Scientist: The target is a DUF1878 family protein from Sporosarcina: MNSNELFKMINQCVDELDFITARKYMEDNIELVKTHKHRLQRNAQDLFEFVLNSDGRRLTQSEIKVLHAINDYAVHFNIRSFKLMVKEHAGLVSREDTLTYLNQDARALLESMHIVSPIEE

The starting antibody Fv, with heavy (HC) and light (LC) chains each numbered sequentially, is: VH: QVQLVQSGAEVKKPGSSVKVSCKASGGTFSNYAINWVRQAPGQGLEWMGGIYPRNGNTNYAQKFQGRVTITADKSTSTAYMELSSLRSEDTAVYYCARRPGPSEDIPSALDVWGQGTTVTVSS VL: QSVLTQPPSASGTPGQRVTISCSGSSSIMDYLMINWYQQLPGTAPKLLIYDNNRRPSGVPDRFSGSKSGTSASLAISGLQSEDEADYYCAAYDYKNSRFVFGGGIKLTVL

Structure prediction before any mutation:
Amino acid sequence: MNSNELFKMINQCVDELDFITARKYMEDNIELVKTHKHRLQRNAQDLFEFVLNSDGRRLTQSEIKVLHAINDYAVHFNIRSFKLMVKEHAGLVSREDTLTYLNQDARALLESMHIVSPIEE
Amino acid sequence: QVQLVQSGAEVKKPGSSVKVSCKASGGTFSNYAINWVRQAPGQGLEWMGGIYPRNGNTNYAQKFQGRVTITADKSTSTAYMELSSLRSEDTAVYYCARRPGPSEDIPSALDVWGQGTTVTVSS
Amino acid sequence: QSVLTQPPSASGTPGQRVTISCSGSSSIMDYLMINWYQQLPGTAPKLLIYDNNRRPSGVPDRFSGSKSGTSASLAISGLQSEDEADYYCAAYDYKNSRFVFGGGIKLTVL
Repeated sequence: MNSNELFKMINQCVDELDFITARKYMEDNIELVKTHKHRLQRNAQDLFEFVLNSDGRRLTQSEIKVLHAINDYAVHFNIRSFKLMVKEHAGLVSREDTLTYLNQDARALLESMHIVSPIEE
Repeated sequence: QVQLVQSGAEVKKPGSSVKVSCKASGGTFSNYAINWVRQAPGQGLEWMGGIYPRNGNTNYAQKFQGRVTITADKSTSTAYMELSSLRSEDTAVYYCARRPGPSEDIPSALDVWGQGTTVTVSS
Repeated sequence: QSVLTQPPSASGTPGQRVTISCSGSSSIMDYLMINWYQQLPGTAPKLLIYDNNRRPSGVPDRFSGSKSGTSASLAISGLQSEDEADYYCAAYDYKNSRFVFGGGIKLTVL
């Protein structure tokens, strides 16, 4: 796969909320993606920052408010707003330590949409 | 702009029930939760539960589960809290307050409060 | 086993700065957006601070909020006799769908 095809595929995966596949492409090609990060669209760059940053840095106030909104939309079955919030915050949703702050409804929705993997531990 | 006006004071006997109303004016009633908070004499604030009028979704503090029922009537912009099997320790001021959603201008806080309804439980 | 803990009282003198506190476990404090309420004697509570450090319209800027680590604080500068009230920290816990209040702190202005 050439680099143009790679970046197109990554951006398409993120647009389709297939973060598992997008992360695999990023991880398998980490140095190429890092060198040409500007070729990622904004929400794909957000996901890539998660791929690069494996330390458990503290959540920002903005990130906390996103988690609050995701939990609220899930409890009230506001699926449209839920999907929009998740798409705009792919990196945050993909953090393992973030999942502990999500309620049962939000976690189930993310898993059923294949946005996150089922729990391994 | 948004105002919450509660029903008047009540005197009740042990074992009875009380139903307090909270009428909202201004804003869109279905766009925020209505929460109920009580305060016994000389005590702190105690959350009882809330309702999201758009879909009728309720949640209750564990302490009051089974004794409290919170409802809303969108046509009159009024929420109700009913507490059953009253005891003397239920003597308190009962407040309603609104909680806007997490994406609103003043999110997630109790930004507007009713004036309070005194409920006295005595024999 | 309160989620949020406050000392029962505090005092200050007119014109001074007083800081009142609210604490919780580090994990819960990271997640909560703390709000503060003032309750003057015989009145309903009034929102002073939301989102840890923001003021609604009409609240004087001598009231300020902060949150760090296991602690949140409300600072009142230029203390006035009218500031004598009960102060509560609180938050909505979206994970458990519940509103939590601290026990409240009585501020006396000497």

Colleague: All structures and binding outcomes here are predictions, with no measurements behind them.

Scientist: The first step is LC K95L. The lysine lies against target Y101 and hydrogen-bonds to the backbone of target T100. Can this mutation be regarded as beneficial?

Colleague: Yes, it is predicted to be beneficial, and it enters the parent sequence. Leucine gives up the hydrogen bond but contacts target Y101 and L102, while HC P102 picks up target Y73. A nonpolar side chain probably suits the patch around Y101 better.

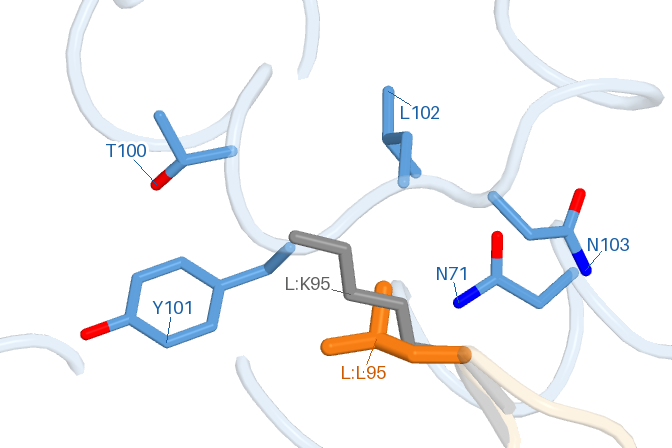
LC K95L beside target T100, Y101 and L102, with the old side chain gray, the new one orange and target residues blue. Throughout, dashed lines are the polar contacts of just the one model drawn; the discussion ignores those that don't recur across predictions.

Scientist: Next come HC N57P, HC R99H and LC Y31H. The asparagine grazes target V75 and H76, the arginine forms a salt bridge with target D72, and the tyrosine contacts target H68, N71 and Y101. Is binding enhanced?

Colleague: No, predicted binding is diminished, so the parent stays. The D72 bridge and a hydrogen bond to target N71 disappear, as does the bridge from LC D30 to target R58. New hydrogen bonds elsewhere apparently cannot compensate, though no single mutation can be blamed.

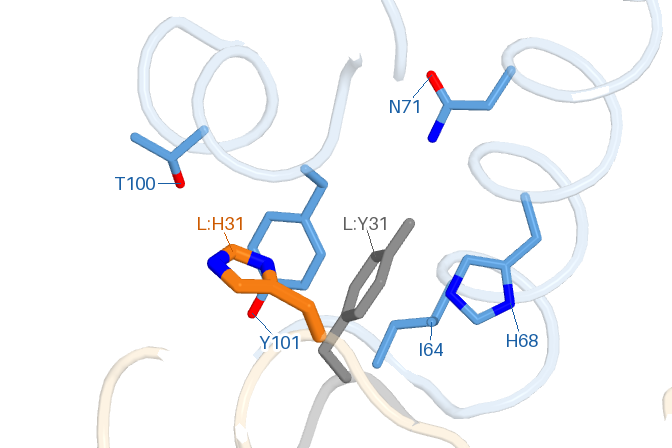
LC Y31H with target H68, N71 and Y101.

Scientist: Consider LC Y31F, L95N and S97W. Besides those tyrosine contacts, the parent has the leucine on target Y101 and L102, and the serine just reaching target V75. Would this variant hold more firmly?

Colleague: No, far less firmly in the prediction, and it is dropped. No reliable bound arrangement emerges, so contacts cannot tell us which mutation matters.

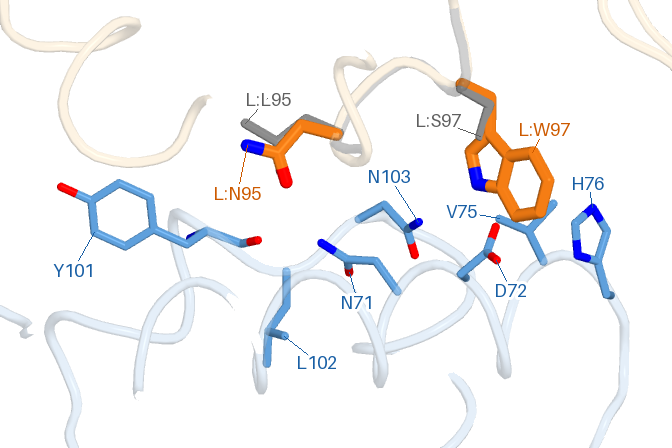
LC L95N and S97W laid onto the parent's pose, near target V75, Y101 and L102.

Scientist: HC R54 only brushes target N78. If we swap in HC R54K, does the binder hold any differently?

Colleague: Not really; the modelled hold is about the same, and arginine stays. Lysine finds no lasting contact, suggesting this position contributes little.

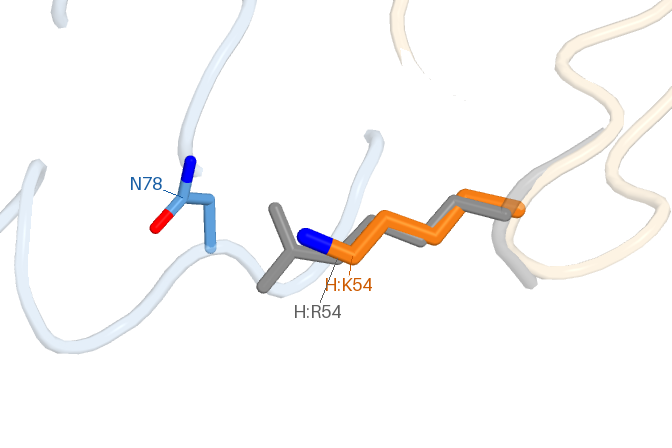
HC R54K near target N78.

Scientist: LC Y94, in CDR-L3, rests against target H68, N71 and D72 and has a backbone hydrogen bond with target N103. Is LC Y94G beneficial?

Colleague: No, it is predicted to be severely detrimental, and tyrosine stays. The variant cannot be placed on the target with confidence. Removing the side chain probably leaves a gap and loosens the loop.

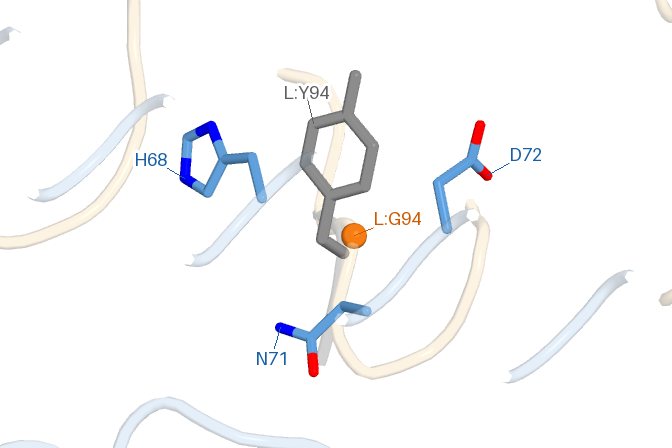
LC Y94G superimposed on the parent's pose, with target H68, N71 and D72.

Scientist: HC A33, in CDR-H1, has no consistent contact with the target. Is binding enhanced by HC A33D?

Colleague: Yes, predicted binding is enhanced, and the mutation joins the parent sequence. Aspartate hydrogen-bonds to target H76. It also sits near the negative charge of target D72, but the new bond seems to outweigh any repulsion.

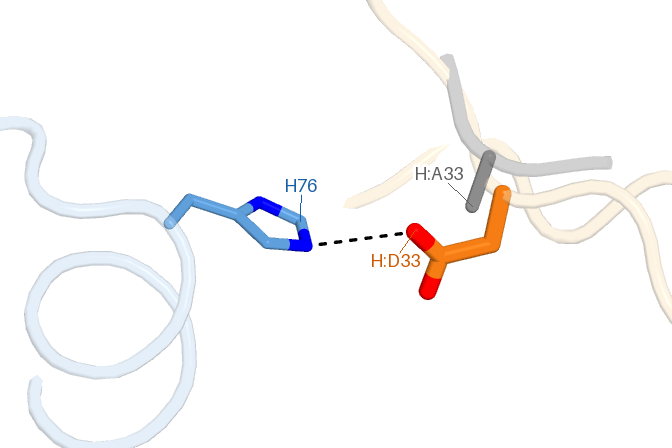
HC A33D beside target H76.

Scientist: The next step combines HC D33M, LC N53G and LC L95Q. The aspartate bonds to target H76, the asparagine skims target Q61, and the leucine covers target Y101, L102 and N103. Would these give a firmer hold?

Colleague: No, a far weaker one is expected, so none is kept. The binder shifts position. Methionine meets target H76 without the hydrogen bond, glycine makes no stable contact, and glutamine contacts target T100 and Y101 as the original lysine did. Undoing both earlier gains may explain the drop, but the effects are not separated.

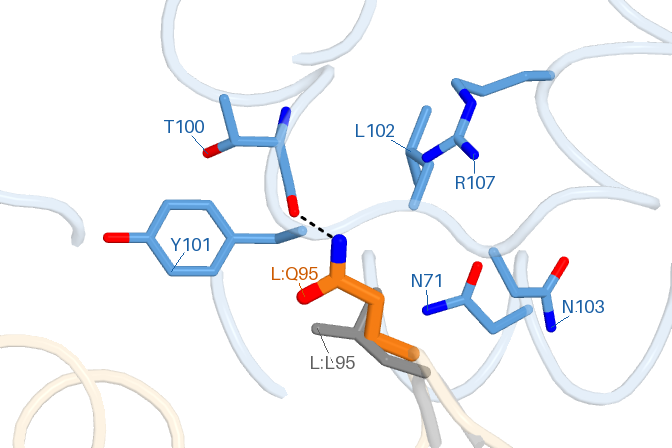
LC L95Q with target T100, Y101, L102 and N103.

Scientist: Back to LC Y94, against target H68, N71 and D72. With LC Y94R, does the binder hold any differently?

Colleague: Yes, it loses much of its predicted hold, and the parent stands. Again there is no dependable complex to inspect. Although target D72 is acidic, a long, flexible, charged side chain may fit this spot poorly.

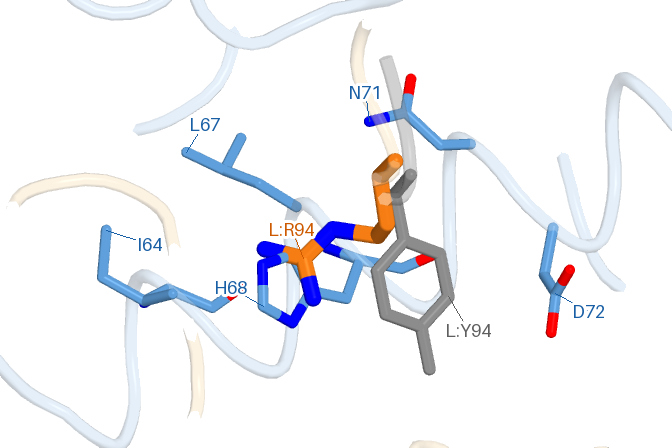
LC Y94R overlaid on the parent's pose, near target H68, N71 and D72.

Scientist: HC Y52, in CDR-H2, leans on target H76. Can HC Y52F be counted as beneficial?

Colleague: No, it is inconsequential for computed binding and is not adopted. Phenylalanine keeps the same contact, so the hydroxyl appears dispensable.

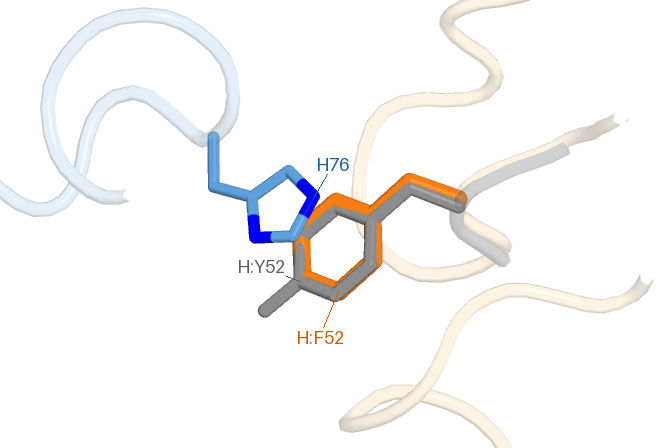
HC Y52F beside target H76.

Scientist: LC D30, in CDR-L1, forms a salt bridge with target R58. Does LC D30S enhance binding?

Colleague: No, predicted binding is essentially unaltered, and aspartate remains. Serine loses the bridge and only grazes target I64 and Y101. That charge pair seems to add little, perhaps because water competes for both partners.

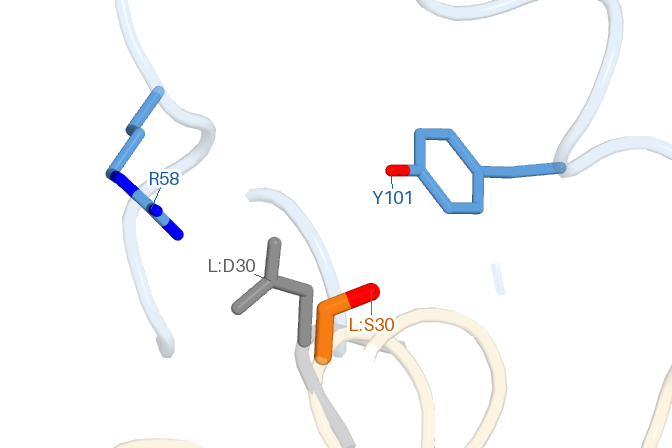
LC D30S with target R58 and Y101.

Scientist: Now take HC Y52F, LC D30K and LC Y31W together. The first two positions contact target H76 and R58, respectively. LC Y31 lies against target H68 and Y101 and hydrogen-bonds to target N71. Would the binder hold more firmly?

Colleague: No, about as firmly as before in the prediction, so the parent is unchanged. Tryptophan loses the N71 bond but adds packing against target I64 and L67. Lysine breaks the R58 bridge, and phenylalanine stays on H76. Gains and losses may cancel, or each may be small.

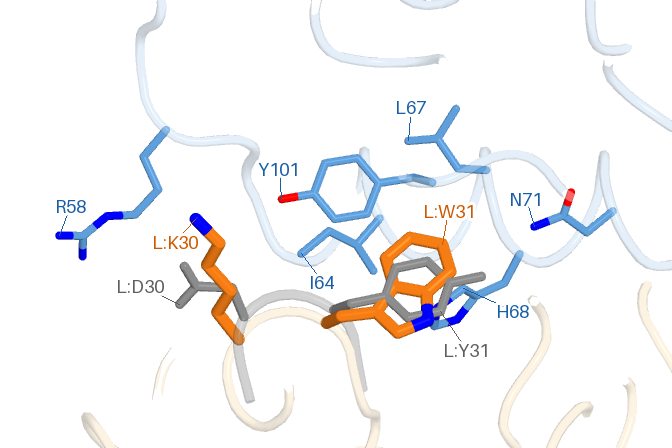
LC Y31W and D30K with target R58, I64, L67, H68 and Y101.

Scientist: HC R99, in CDR-H3, pairs with target D72. If we swap in HC R99N alone, does the hold change?

Colleague: Yes, the modelled hold weakens sharply, and arginine is retained. Asparagine has no persistent target contact, and HC P102 trades target Y73 for H68. Arginine's reach and positive charge both seem important, consistent with the earlier variant carrying histidine here.

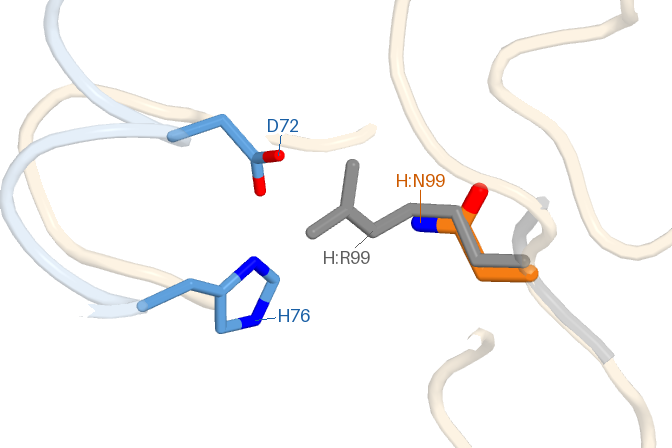
HC R99N near target D72 and H76.

Scientist: LC D51, in CDR-L2, has a salt bridge with target K65 and a backbone hydrogen bond with target Q61. Is LC D51Y beneficial for engagement?

Colleague: No, it is predicted to be detrimental and is left out. Tyrosine rests against target K65 but makes neither polar interaction. Packing is apparently a poor substitute for an opposite charge beside this lysine.

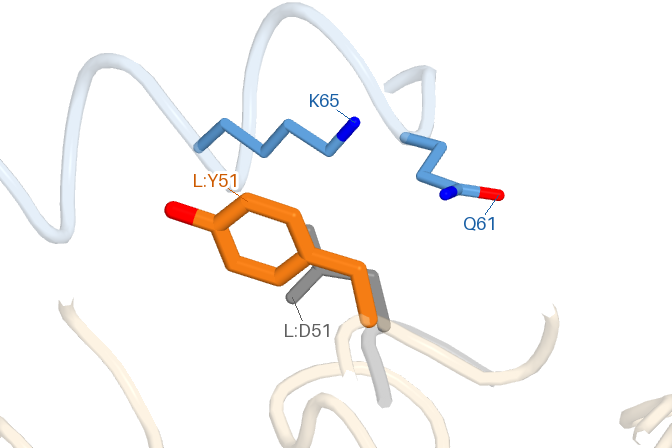
LC D51Y with target Q61 and K65.

Scientist: LC S97, in CDR-L3, scarcely reaches target V75. Is binding enhanced by LC S97I?

Colleague: No, computed binding is essentially unaltered, and serine stays. Isoleucine does settle against target V75, and the contacts do not explain why that brings no benefit.

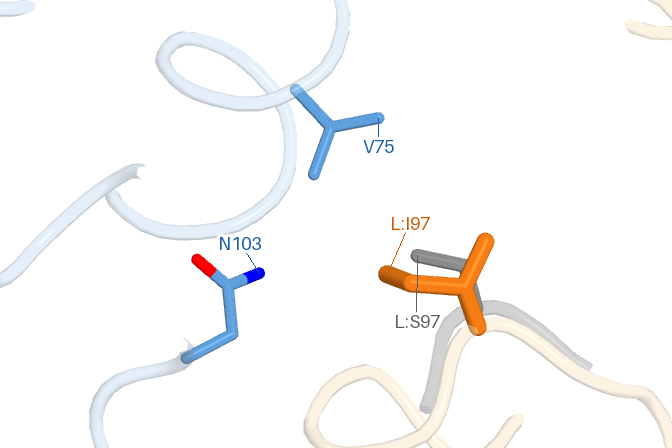
LC S97I near target V75 and N103.

Scientist: What about HC S103G with LC Y31W and Y94T? The serine brushes target Y73. LC Y31 contacts target H68, N71 and Y101, and LC Y94 contacts target H68, N71, D72 and N103. Would this combination hold more firmly?

Colleague: Yes, it is predicted to hold more firmly, and all three are carried forward. Glycine makes a backbone hydrogen bond to target Y73, and tryptophan again extends to target I64 and L67. Threonine both packs against and hydrogen-bonds to target H68 and N71, keeping the N103 backbone bond. Elsewhere, HC P102 gains target H76, HC D33 no longer sits close to target D72, and LC M33 loses target I64. Threonine may supply the N71 bond that tryptophan gives up, but the credit belongs to the combination.

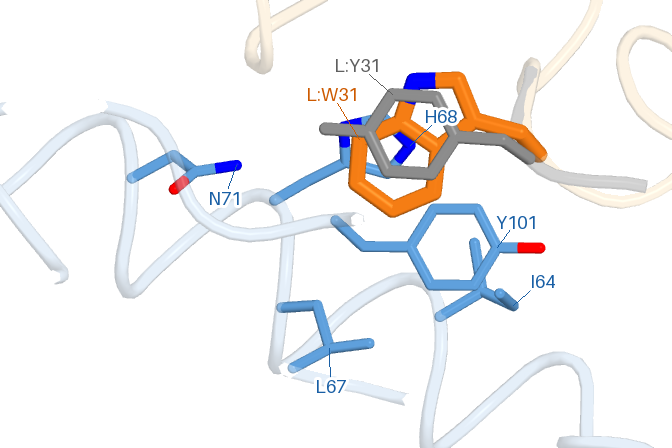
LC Y31W with target I64, L67, H68, N71 and Y101.

Scientist: Which design is best overall?

Colleague: The one carrying HC A33D and S103G with LC Y31W, Y94T and K95L. It has a confidently modelled interface and is predicted to bind far better than the start: VH: QVQLVQSGAEVKKPGSSVKVSCKASGGTFSNYDINWVRQAPGQGLEWMGGIYPRNGNTNYAQKFQGRVTITADKSTSTAYMELSSLRSEDTAVYYCARRPGPGEDIPSALDVWGQGTTVTVSS VL: QSVLTQPPSASGTPGQRVTISCSGSSSIMDWLMINWYQQLPGTAPKLLIYDNNRRPSGVPDRFSGSKSGTSASLAISGLQSEDEADYYCAAYDTLNSRFVFGGGIKLTVL

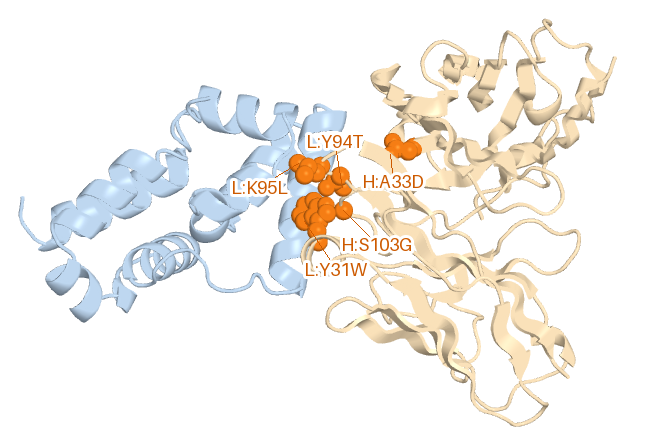
The whole final complex, with the target pale blue, the binder pale orange and side chains that differ from the start as orange spheres.

Scientist: So what does this target want from a binder?

Colleague: The predictions favor complementary charges along the target helix bearing K65 and D72: aspartate at LC 51 for the former and, especially, arginine at HC 99 for the latter. At target H76, they favor a hydrogen-bonding aspartate at HC 33, with either tyrosine or phenylalanine at HC 52. Around target Y101 and L102, they favor nonpolar leucine at LC 95.

Near target H68 and N71, LC 94 appears to need a side chain that packs closely. Tyrosine serves, and so does threonine when accompanied by a broad tryptophan ring at LC 31 and glycine at HC 103.

HC 54, LC 30 and LC 97 tolerate the single mutations tried, with no predicted gain. The predictions argue against glycine or arginine at LC 94, against replacing HC D33 and LC L95 together, and against giving up the salt bridges to target K65 and D72.